A helix that offers small hydrophobic side chains beside a histidine, an arginine and a glutamate poses a mixed chemical problem: a binder must cover the greasy surface without stranding the polar groups. Such a helix, with neighbouring strand and loop residues, forms the site on this heavy-metal-associated domain-containing protein from Leptothrix ochracea.

Target sequence, possibly one domain of the protein: MTALIELTLPDMNCGHCVATITRVLTEQDPEARIEPDLTTKRVRFTTQLNEASLRSLLDDEGFTPA

Starting nanobody (VHH) sequence: QVQLQESGGGLVAAGGSLRLSCAASGNISSFDYMGWYRQAPGKERELVASIIRIDTTLYADSVKGRFTISRDNAKNTVYLAMASLKPEDTAVYYCAAFALIRGSSRRGRHEFYDYWGQGTQVTVSS

This is the structural model for those sequences.
């Protein structure tokens, strides 16, 4: 089931961060999409991962959600 | 070895438009992201626009609504469409591409191979 999940990622501060997040998410869910906002640090995720799995994935990569 | 070649720069009157092109010698879908950077005399190089993986785009605040980054995988080319150009957009514009170096670290720093073109001059007259 694809869902819209919005999280705040305080450590997401540049294009390298966005590229890393996108890469690791699409490795788990090839259809996933992200809509990042570097000013607010908010990201809207469209993914089949549930929120707990998404949070764990991001935390493992150094982008602990708020 | 990847090579990037910019084209499309030149002299343009304020309010005018230009489209920059960046042709790559390798498959552009193999990069995690590509972008345009610019450097004006006496200033540091700054990000203008990025296109990340399939279609995620990021823009510097100074160019939002005026510049558009896009890519054409069949032509192996990334574009920067620049509209409503201002004298402060005058700079050398560089194409760059970045490939993530996947390591085993779960919380380590993420490093990228980076590739840069030689730059193309954009001059906007008042």
């Amino acid at each position: 089931m694809t869902a819209l999940i919005e999280l705040t990622l305080p450590d997401m501060n540049c294009g390298h961060c966005v590229a890393t997040i996108t890469r690791v998410l699409t490795e788990q869910d090839p259809e996933a999409r992200i809509e990042p906002d570097l000013t607010t640090k908010r990201v809207r995720f469209t993914t089949q991962l549930n929120e707990a799995s998404l949070r764990s994935l991001l935390d493992d990569e150094g982008f602990t959600p708020a | 070895q990847v090579q990037l070649q910019e084209s499309g720069g030149g002299l343009v009157a304020a309010g005018g438009s230009l489209r920059l092109s960046c042709a790559a010698s390798g498959n552009i879908s193999s990069f995690d992201y590509m972008g345009w950077y610019r450097q004006a005399p006496g200033k540091e190089r700054e990000l203008v626009a990025s296109i990340i993986r399939i279609d995620t785009t990021l823009y510097a605040d100074s160019v939002k609504g005026r510049f558009t980054i896009s890519r054409d995988n069949a032509k192996n080319t990334v574009y920067l469409a620049m509209a409503s150009l201002k004298p402060e957009d005058t700079a050398v514009y560089y194409c760059a591409a970045f490939a993530l170096i996947r390591g085993s670290s779960r919380r380590g720093r993420h490093e990228f191979y980076d590739y840069w073109g030689q730059g193309t001059q954009v001059t906007v007259s008042s």

All structures and binding effects described here are computed, not measured. Numbering runs sequentially along each chain and follows no antibody scheme. Each mutant carries substitutions in the nanobody's binding loops (CDRs) and is compared with the template, the best design so far. Residues belong to the binder unless marked as the target's.

## Mutant 1: L100G+R102N

Problem: What does L100G+R102N do in CDR3?

Solution: The mutant ranks lower, so the starting design stays the template. L100 rests against target R23, and R102 forms salt bridges with target E27 and E61. With glycine and asparagine, the binder cannot be placed reliably. Lost packing, lost charge or a floppier loop could each contribute.

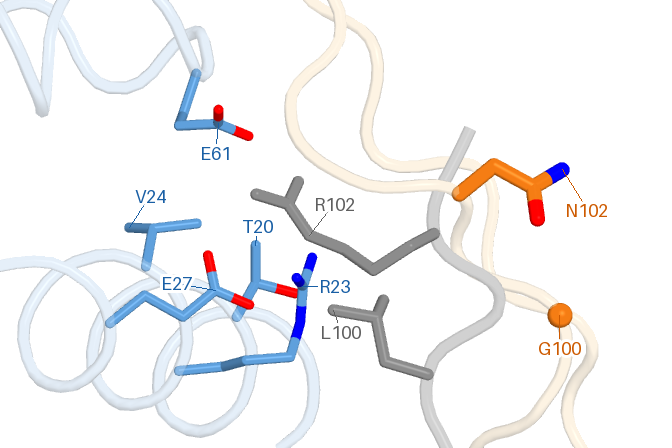
L100G+R102N is shown by target T20, R23, V24, E27 and E61, with old side chains gray, new ones orange and target residues blue. Dashes in these pictures mark polar contacts in a single prediction; the discussion ignores those that don't recur across predictions.

## Mutant 2: I52L

Problem: Does I52L, which moves a side-chain branch in CDR2, matter?

Solution: It is predicted to improve binding and enters the template. I52 packs against target V18, A19 and T22; leucine keeps target V18 and T22. Nearby, I54 takes over from R53 against target T22, while hydrogen bonds to target T26 and T64 disappear. Leucine may fit the helix more comfortably, though the contacts alone do not explain the gain.

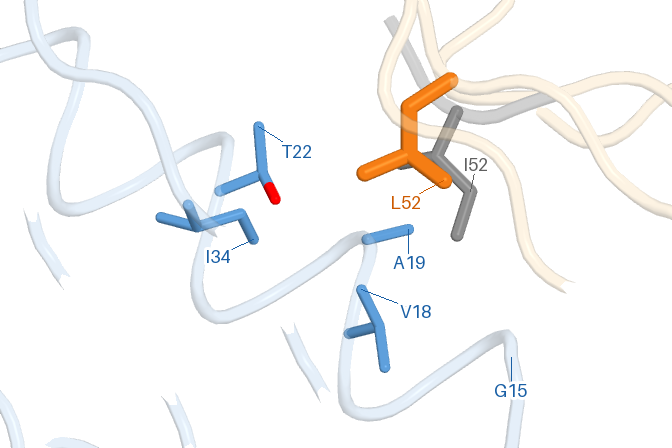
I52L appears with target G15, V18, A19, T22 and I34.

## Mutant 3: I54L

Problem: How does the same exchange fare further along CDR2, as I54L?

Solution: This mutant ranks lower. Position 54 leaves target T22 for target T26 and R33. L52 also loses target T22, although it gains target A19, and L58 loses target P36. In this setting, leucine seems to disturb its neighbours' packing.

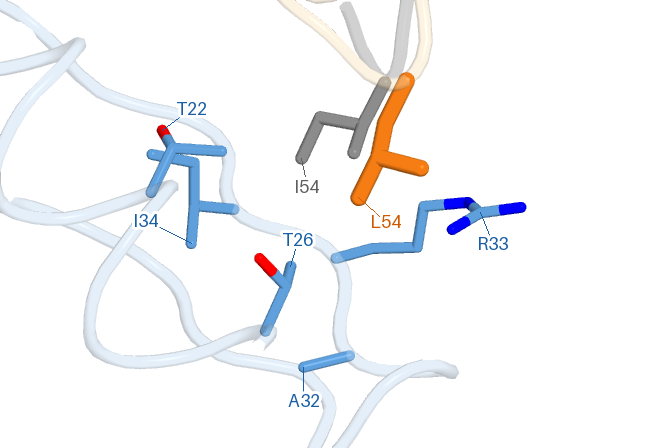
I54L is drawn among target T22, T26, A32, R33 and I34.

## Mutant 4: R107E+F112L

Problem: What follows when R107E+F112L alters a charge and a ring in CDR3?

Solution: The pair is predicted to impair binding. In the template, R107 only grazes target D59, while F112 covers target H16 and A19. No dependable pose emerges for the mutant. Glutamate may repel the aspartate, or leucine may cover less of the helix; the effects cannot be separated.

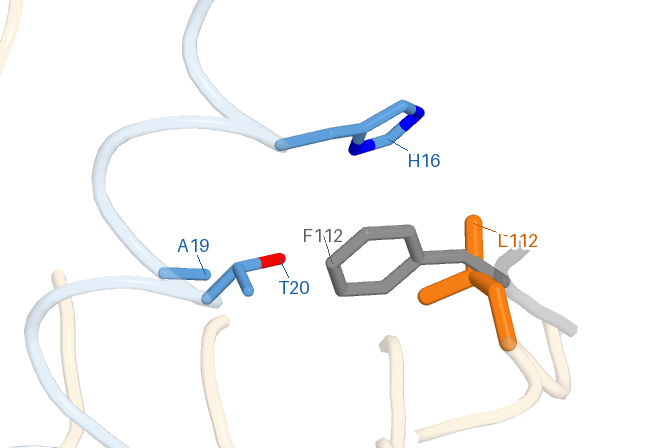
F112L is shown beside target H16, A19 and T20.

## Mutant 5: F98S+R106E

Problem: How does CDR3 respond to F98S+R106E?

Solution: The design ranks lower. Serine replaces the packing of F98 against target H16 with a hydrogen bond, and position 106 loses its faint contact with target D60 and E61. D114 also gains a hydrogen bond to target H16, but Y33 loses hold of that residue. The new bonds may not repay the lost aromatic packing, though glutamate near an acidic patch could also be responsible.

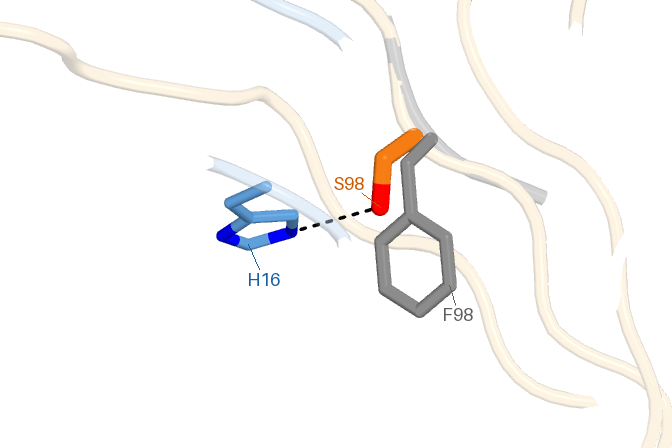
F98S appears next to target H16.

## Mutant 6: Y33E+I54G

Problem: What comes of changing CDR1 and CDR2 together with Y33E+I54G?

Solution: The ranking is about the same, and the template stays. Y33 lies against target G15, H16 and A19, hydrogen-bonding to the histidine's side chain and backbone. Glutamate keeps a side-chain bond and the contact with target A19. Glycine at 54 gives up target T22. Both substitutions could be neutral, or they could cancel.

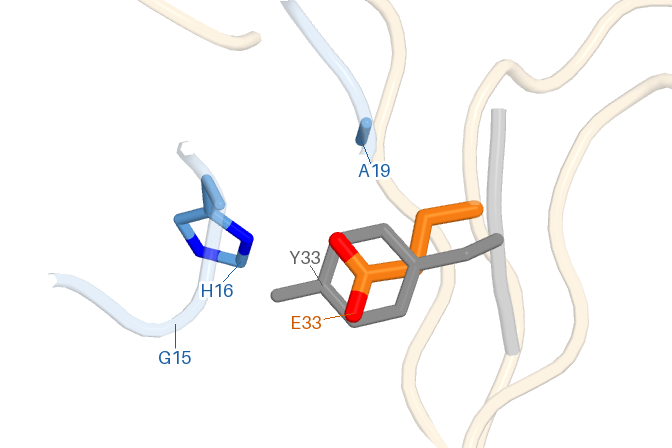
Y33E is drawn with target G15, H16 and A19.

## Mutant 7: Y33E

Problem: What does Y33E do alone?

Solution: It ranks higher and becomes the template. E33 again hydrogen-bonds to target H16 and touches target A19, while I54 adds target I34 and L52 regains target A19. A carboxylate plausibly partners histidine better than tyrosine does, especially if the histidine is protonated. The comparison suggests that I54G offsets this benefit in mutant 6.

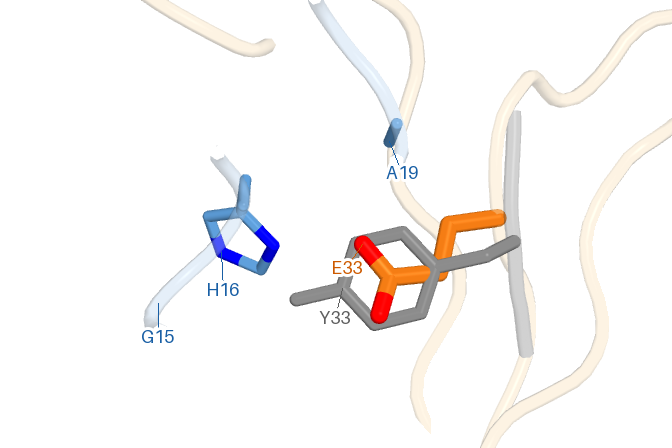
Y33E alone is shown by target G15, H16 and A19.

## Mutant 8: I54L+T56V

Problem: Where does the CDR2 pair I54L+T56V rank?

Solution: It ranks higher, and both substitutions are carried forward. Position 54 moves from target T22 and I34 to target L25 and A32. Valine gives up threonine's hydrogen bond to the backbone of target I34, keeps target P36 and adds target T22. R53 and L58 also gain packing. A broader hydrophobic patch may explain the result. Since I54L alone ranks lower on an earlier template, context probably matters, and neither substitution earns sole credit.

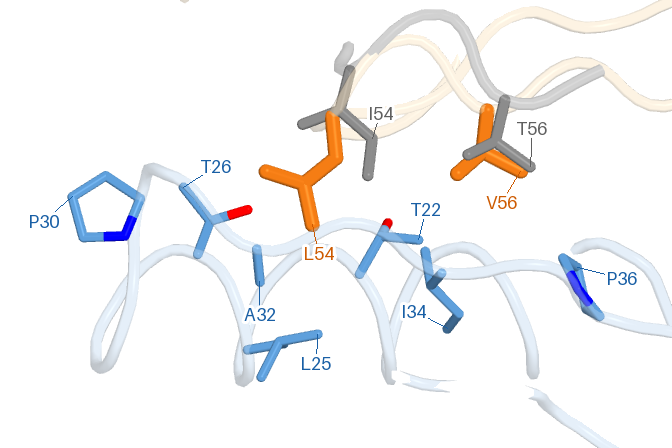
I54L+T56V appears among target T22, L25, A32, I34 and P36.

## Mutant 9: L52I

Problem: What happens when L52I restores the original CDR2 residue?

Solution: The reversal is predicted to impair binding. Both isomers contact target V18, A19 and T22, but their neighbours trade partners: E33 loses target A19, R53 loses target T22 and L54 loses target L25, while other contacts form. Together with mutant 2, this suggests that leucine's shape seats the loop better.

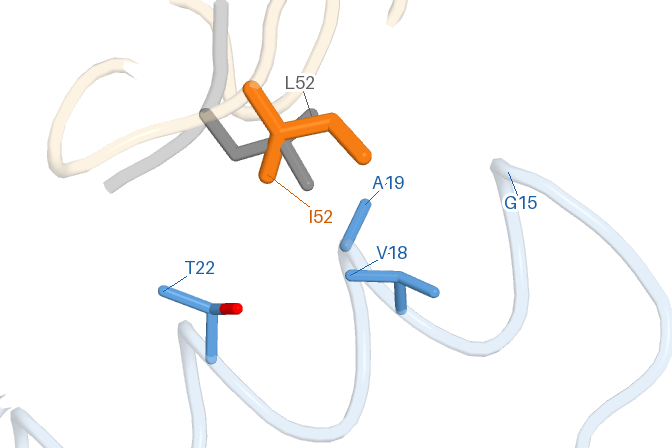
L52I is shown against target G15, V18, A19 and T22.

## Mutant 10: S105G

Problem: Does S105G in CDR3 shift the ranking?

Solution: Hardly at all, and the template is kept. Neither residue contacts the target steadily, so the hydroxyl appears dispensable. L52 loses target T22 without evident cost.

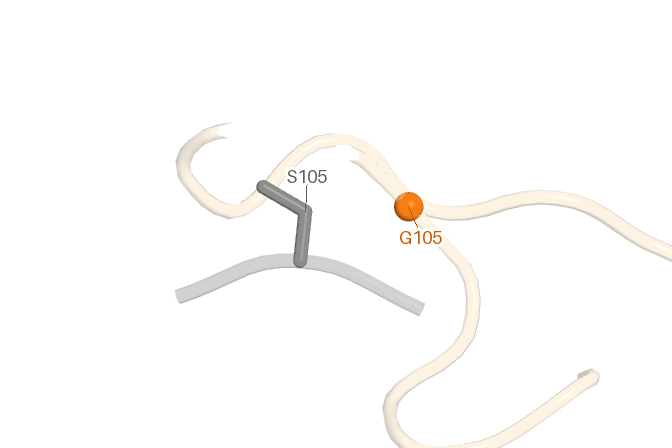
S105G is shown with no target residue close enough to draw.

## Mutant 11: A99E

Problem: What is the effect of A99E, which puts an acid into CDR3?

Solution: Predicted binding is essentially unchanged, and A99 stays. Neither alanine nor glutamate engages the target, which probably leaves the charge little to act on.

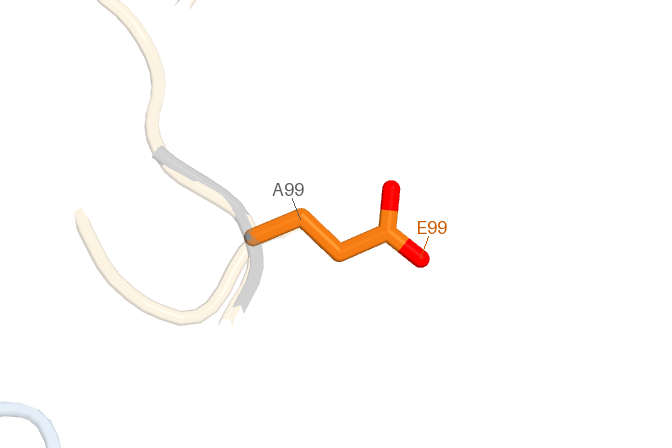
A99E appears without any nearby target residue.

## Mutant 12: R106G

Problem: How does R106G, which removes a CDR3 charge, compare?

Solution: It ranks about level and is not adopted. In this template R106 has no lasting target partner, and glycine finds none either.

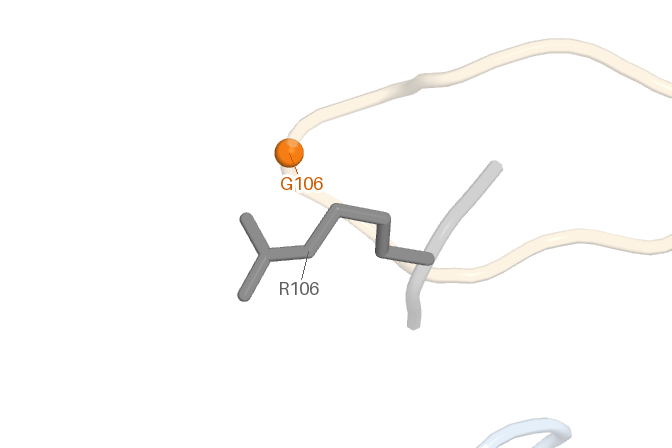
R106G is shown with the old binder laid onto the new pose and no target residue nearby.

## Mutant 13: L52R

Problem: What does L52R do in CDR2?

Solution: It ranks far lower. Leucine nestles against target V18, A19 and T22, whereas the arginine mutant has no trustworthy pose. A long, charged side chain is probably hard to bury on this largely nonpolar patch.

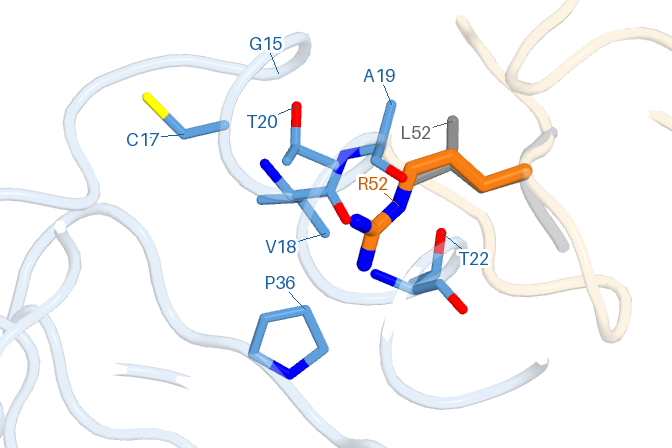
L52R is laid onto the earlier pose, near target G15, V18, A19, T22 and P36.

## Mutant 14: R106P

Problem: Does constraining the CDR3 backbone with R106P make a difference?

Solution: The rank holds about steady, so the template stands. Unlike arginine, proline brushes target D60, E61 and G62, and R107 gains a hydrogen bond to the backbone of target D59. These peripheral contacts seem to add little.

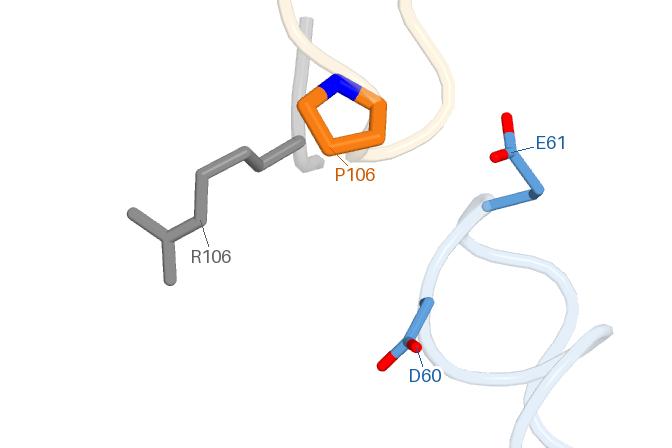
R106P is drawn beside target D60 and E61.

## Mutant 15: A99E+R109N

Problem: How does A99E+R109N in CDR3 fare?

Solution: It is predicted to impair binding severely. Neither original residue holds a steady target contact, yet the mutant cannot be placed with confidence. Because A99E alone is neutral, suspicion falls on R109N or the combination. The contacts offer no explanation; altered loop shape or net charge is possible.

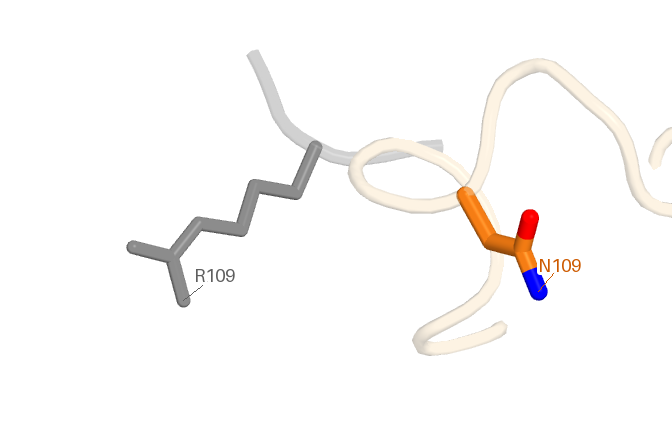
R109N is laid onto the earlier pose, with no target residue in drawing range.

## Mutant 16: G108S

Problem: What results from adding a small CDR3 side chain through G108S?

Solution: The mutant roughly ties with the template and is set aside. Glycine skims target E61 and G62, while serine makes no persistent contact. E33 also loses target A19, apparently at little cost.

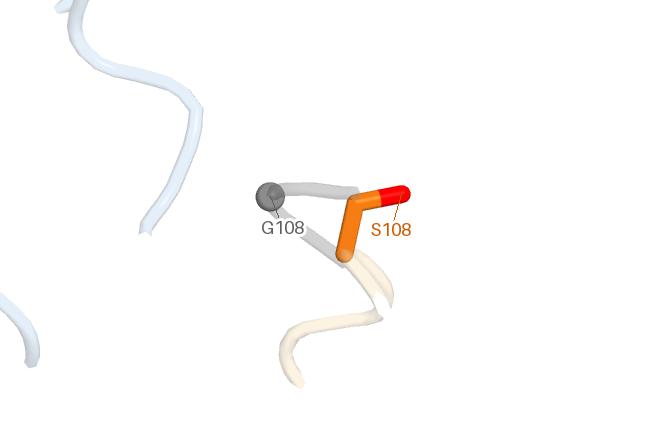
G108S is shown with the old binder overlaid on the new pose and no target residue close by.

## Mutant 17: R102Y

Problem: How does an aromatic ring serve CDR3 in R102Y?

Solution: The substitution is predicted to impair binding. R102 bridges to target E27 and E61 despite the like charge of target R23 nearby. Tyrosine packs against that target arginine, but the bridges vanish and L100 loses its contact there. The lost charge pairing probably outweighs both the relieved repulsion and a new salt bridge from R107 to target D59.

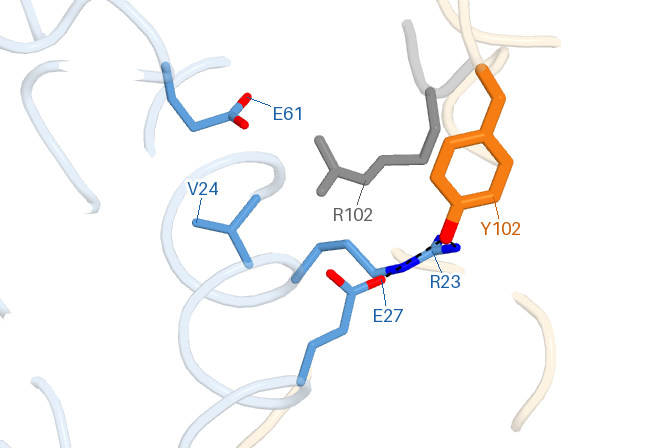
R102Y appears with target R23, V24, E27 and E61.

## Mutant 18: D32A

Problem: What does D32A do in CDR1?

Solution: The mutant ranks far lower. D32 lies against target R23 and forms a salt bridge with it; with alanine, no convincing pose is found. That charge pair likely anchors the binder.

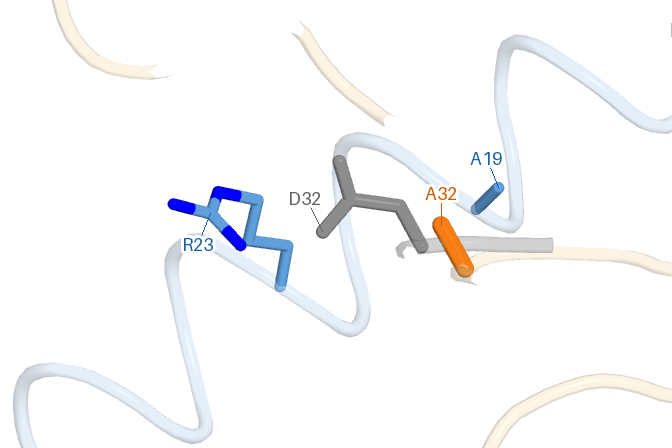
D32A is shown near target A19 and R23.

## The resulting design

Mutant 8 is the best overall, carrying Y33E+I52L+I54L+T56V. It ranks far higher than the starting design, and its interface is predicted with moderate confidence.

Final sequence: QVQLQESGGGLVAAGGSLRLSCAASGNISSFDEMGWYRQAPGKERELVASILRLDVTLYADSVKGRFTISRDNAKNTVYLAMASLKPEDTAVYYCAAFALIRGSSRRGRHEFYDYWGQGTQVTVSS

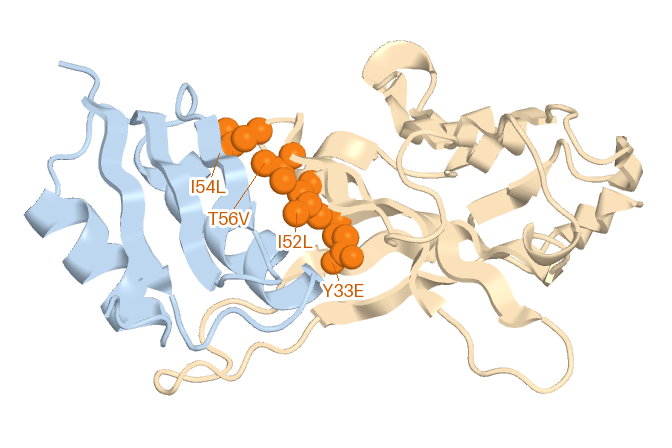
The final complex shows the target in pale blue, the binder in pale orange and the side chains of Y33E+I52L+I54L+T56V as orange spheres.

## What this target wants

The predictions favor matched polar partners: aspartate at binder position 32 for target R23, glutamate at 33 for target H16, and arginine at 102 for target E27 and E61. In CDR2 they favor hydrophobic packing, with leucine at 52 against target V18, A19 and T22, and the pair L54 and V56 reaching target L25, A32 and P36.

They also support keeping F98 and F112 against target H16 and L100 against target R23, although these change only in double mutants. H110 hydrogen-bonds to target E61 but is untested. Single substitutions at 99, 105, 106 and 108 make little predicted difference.

The changes to avoid, by the same predictions, are arginine or isoleucine at 52, loss of charge at 32 or 102, and A99E+R109N, even though neither of those last positions steadily touches the target.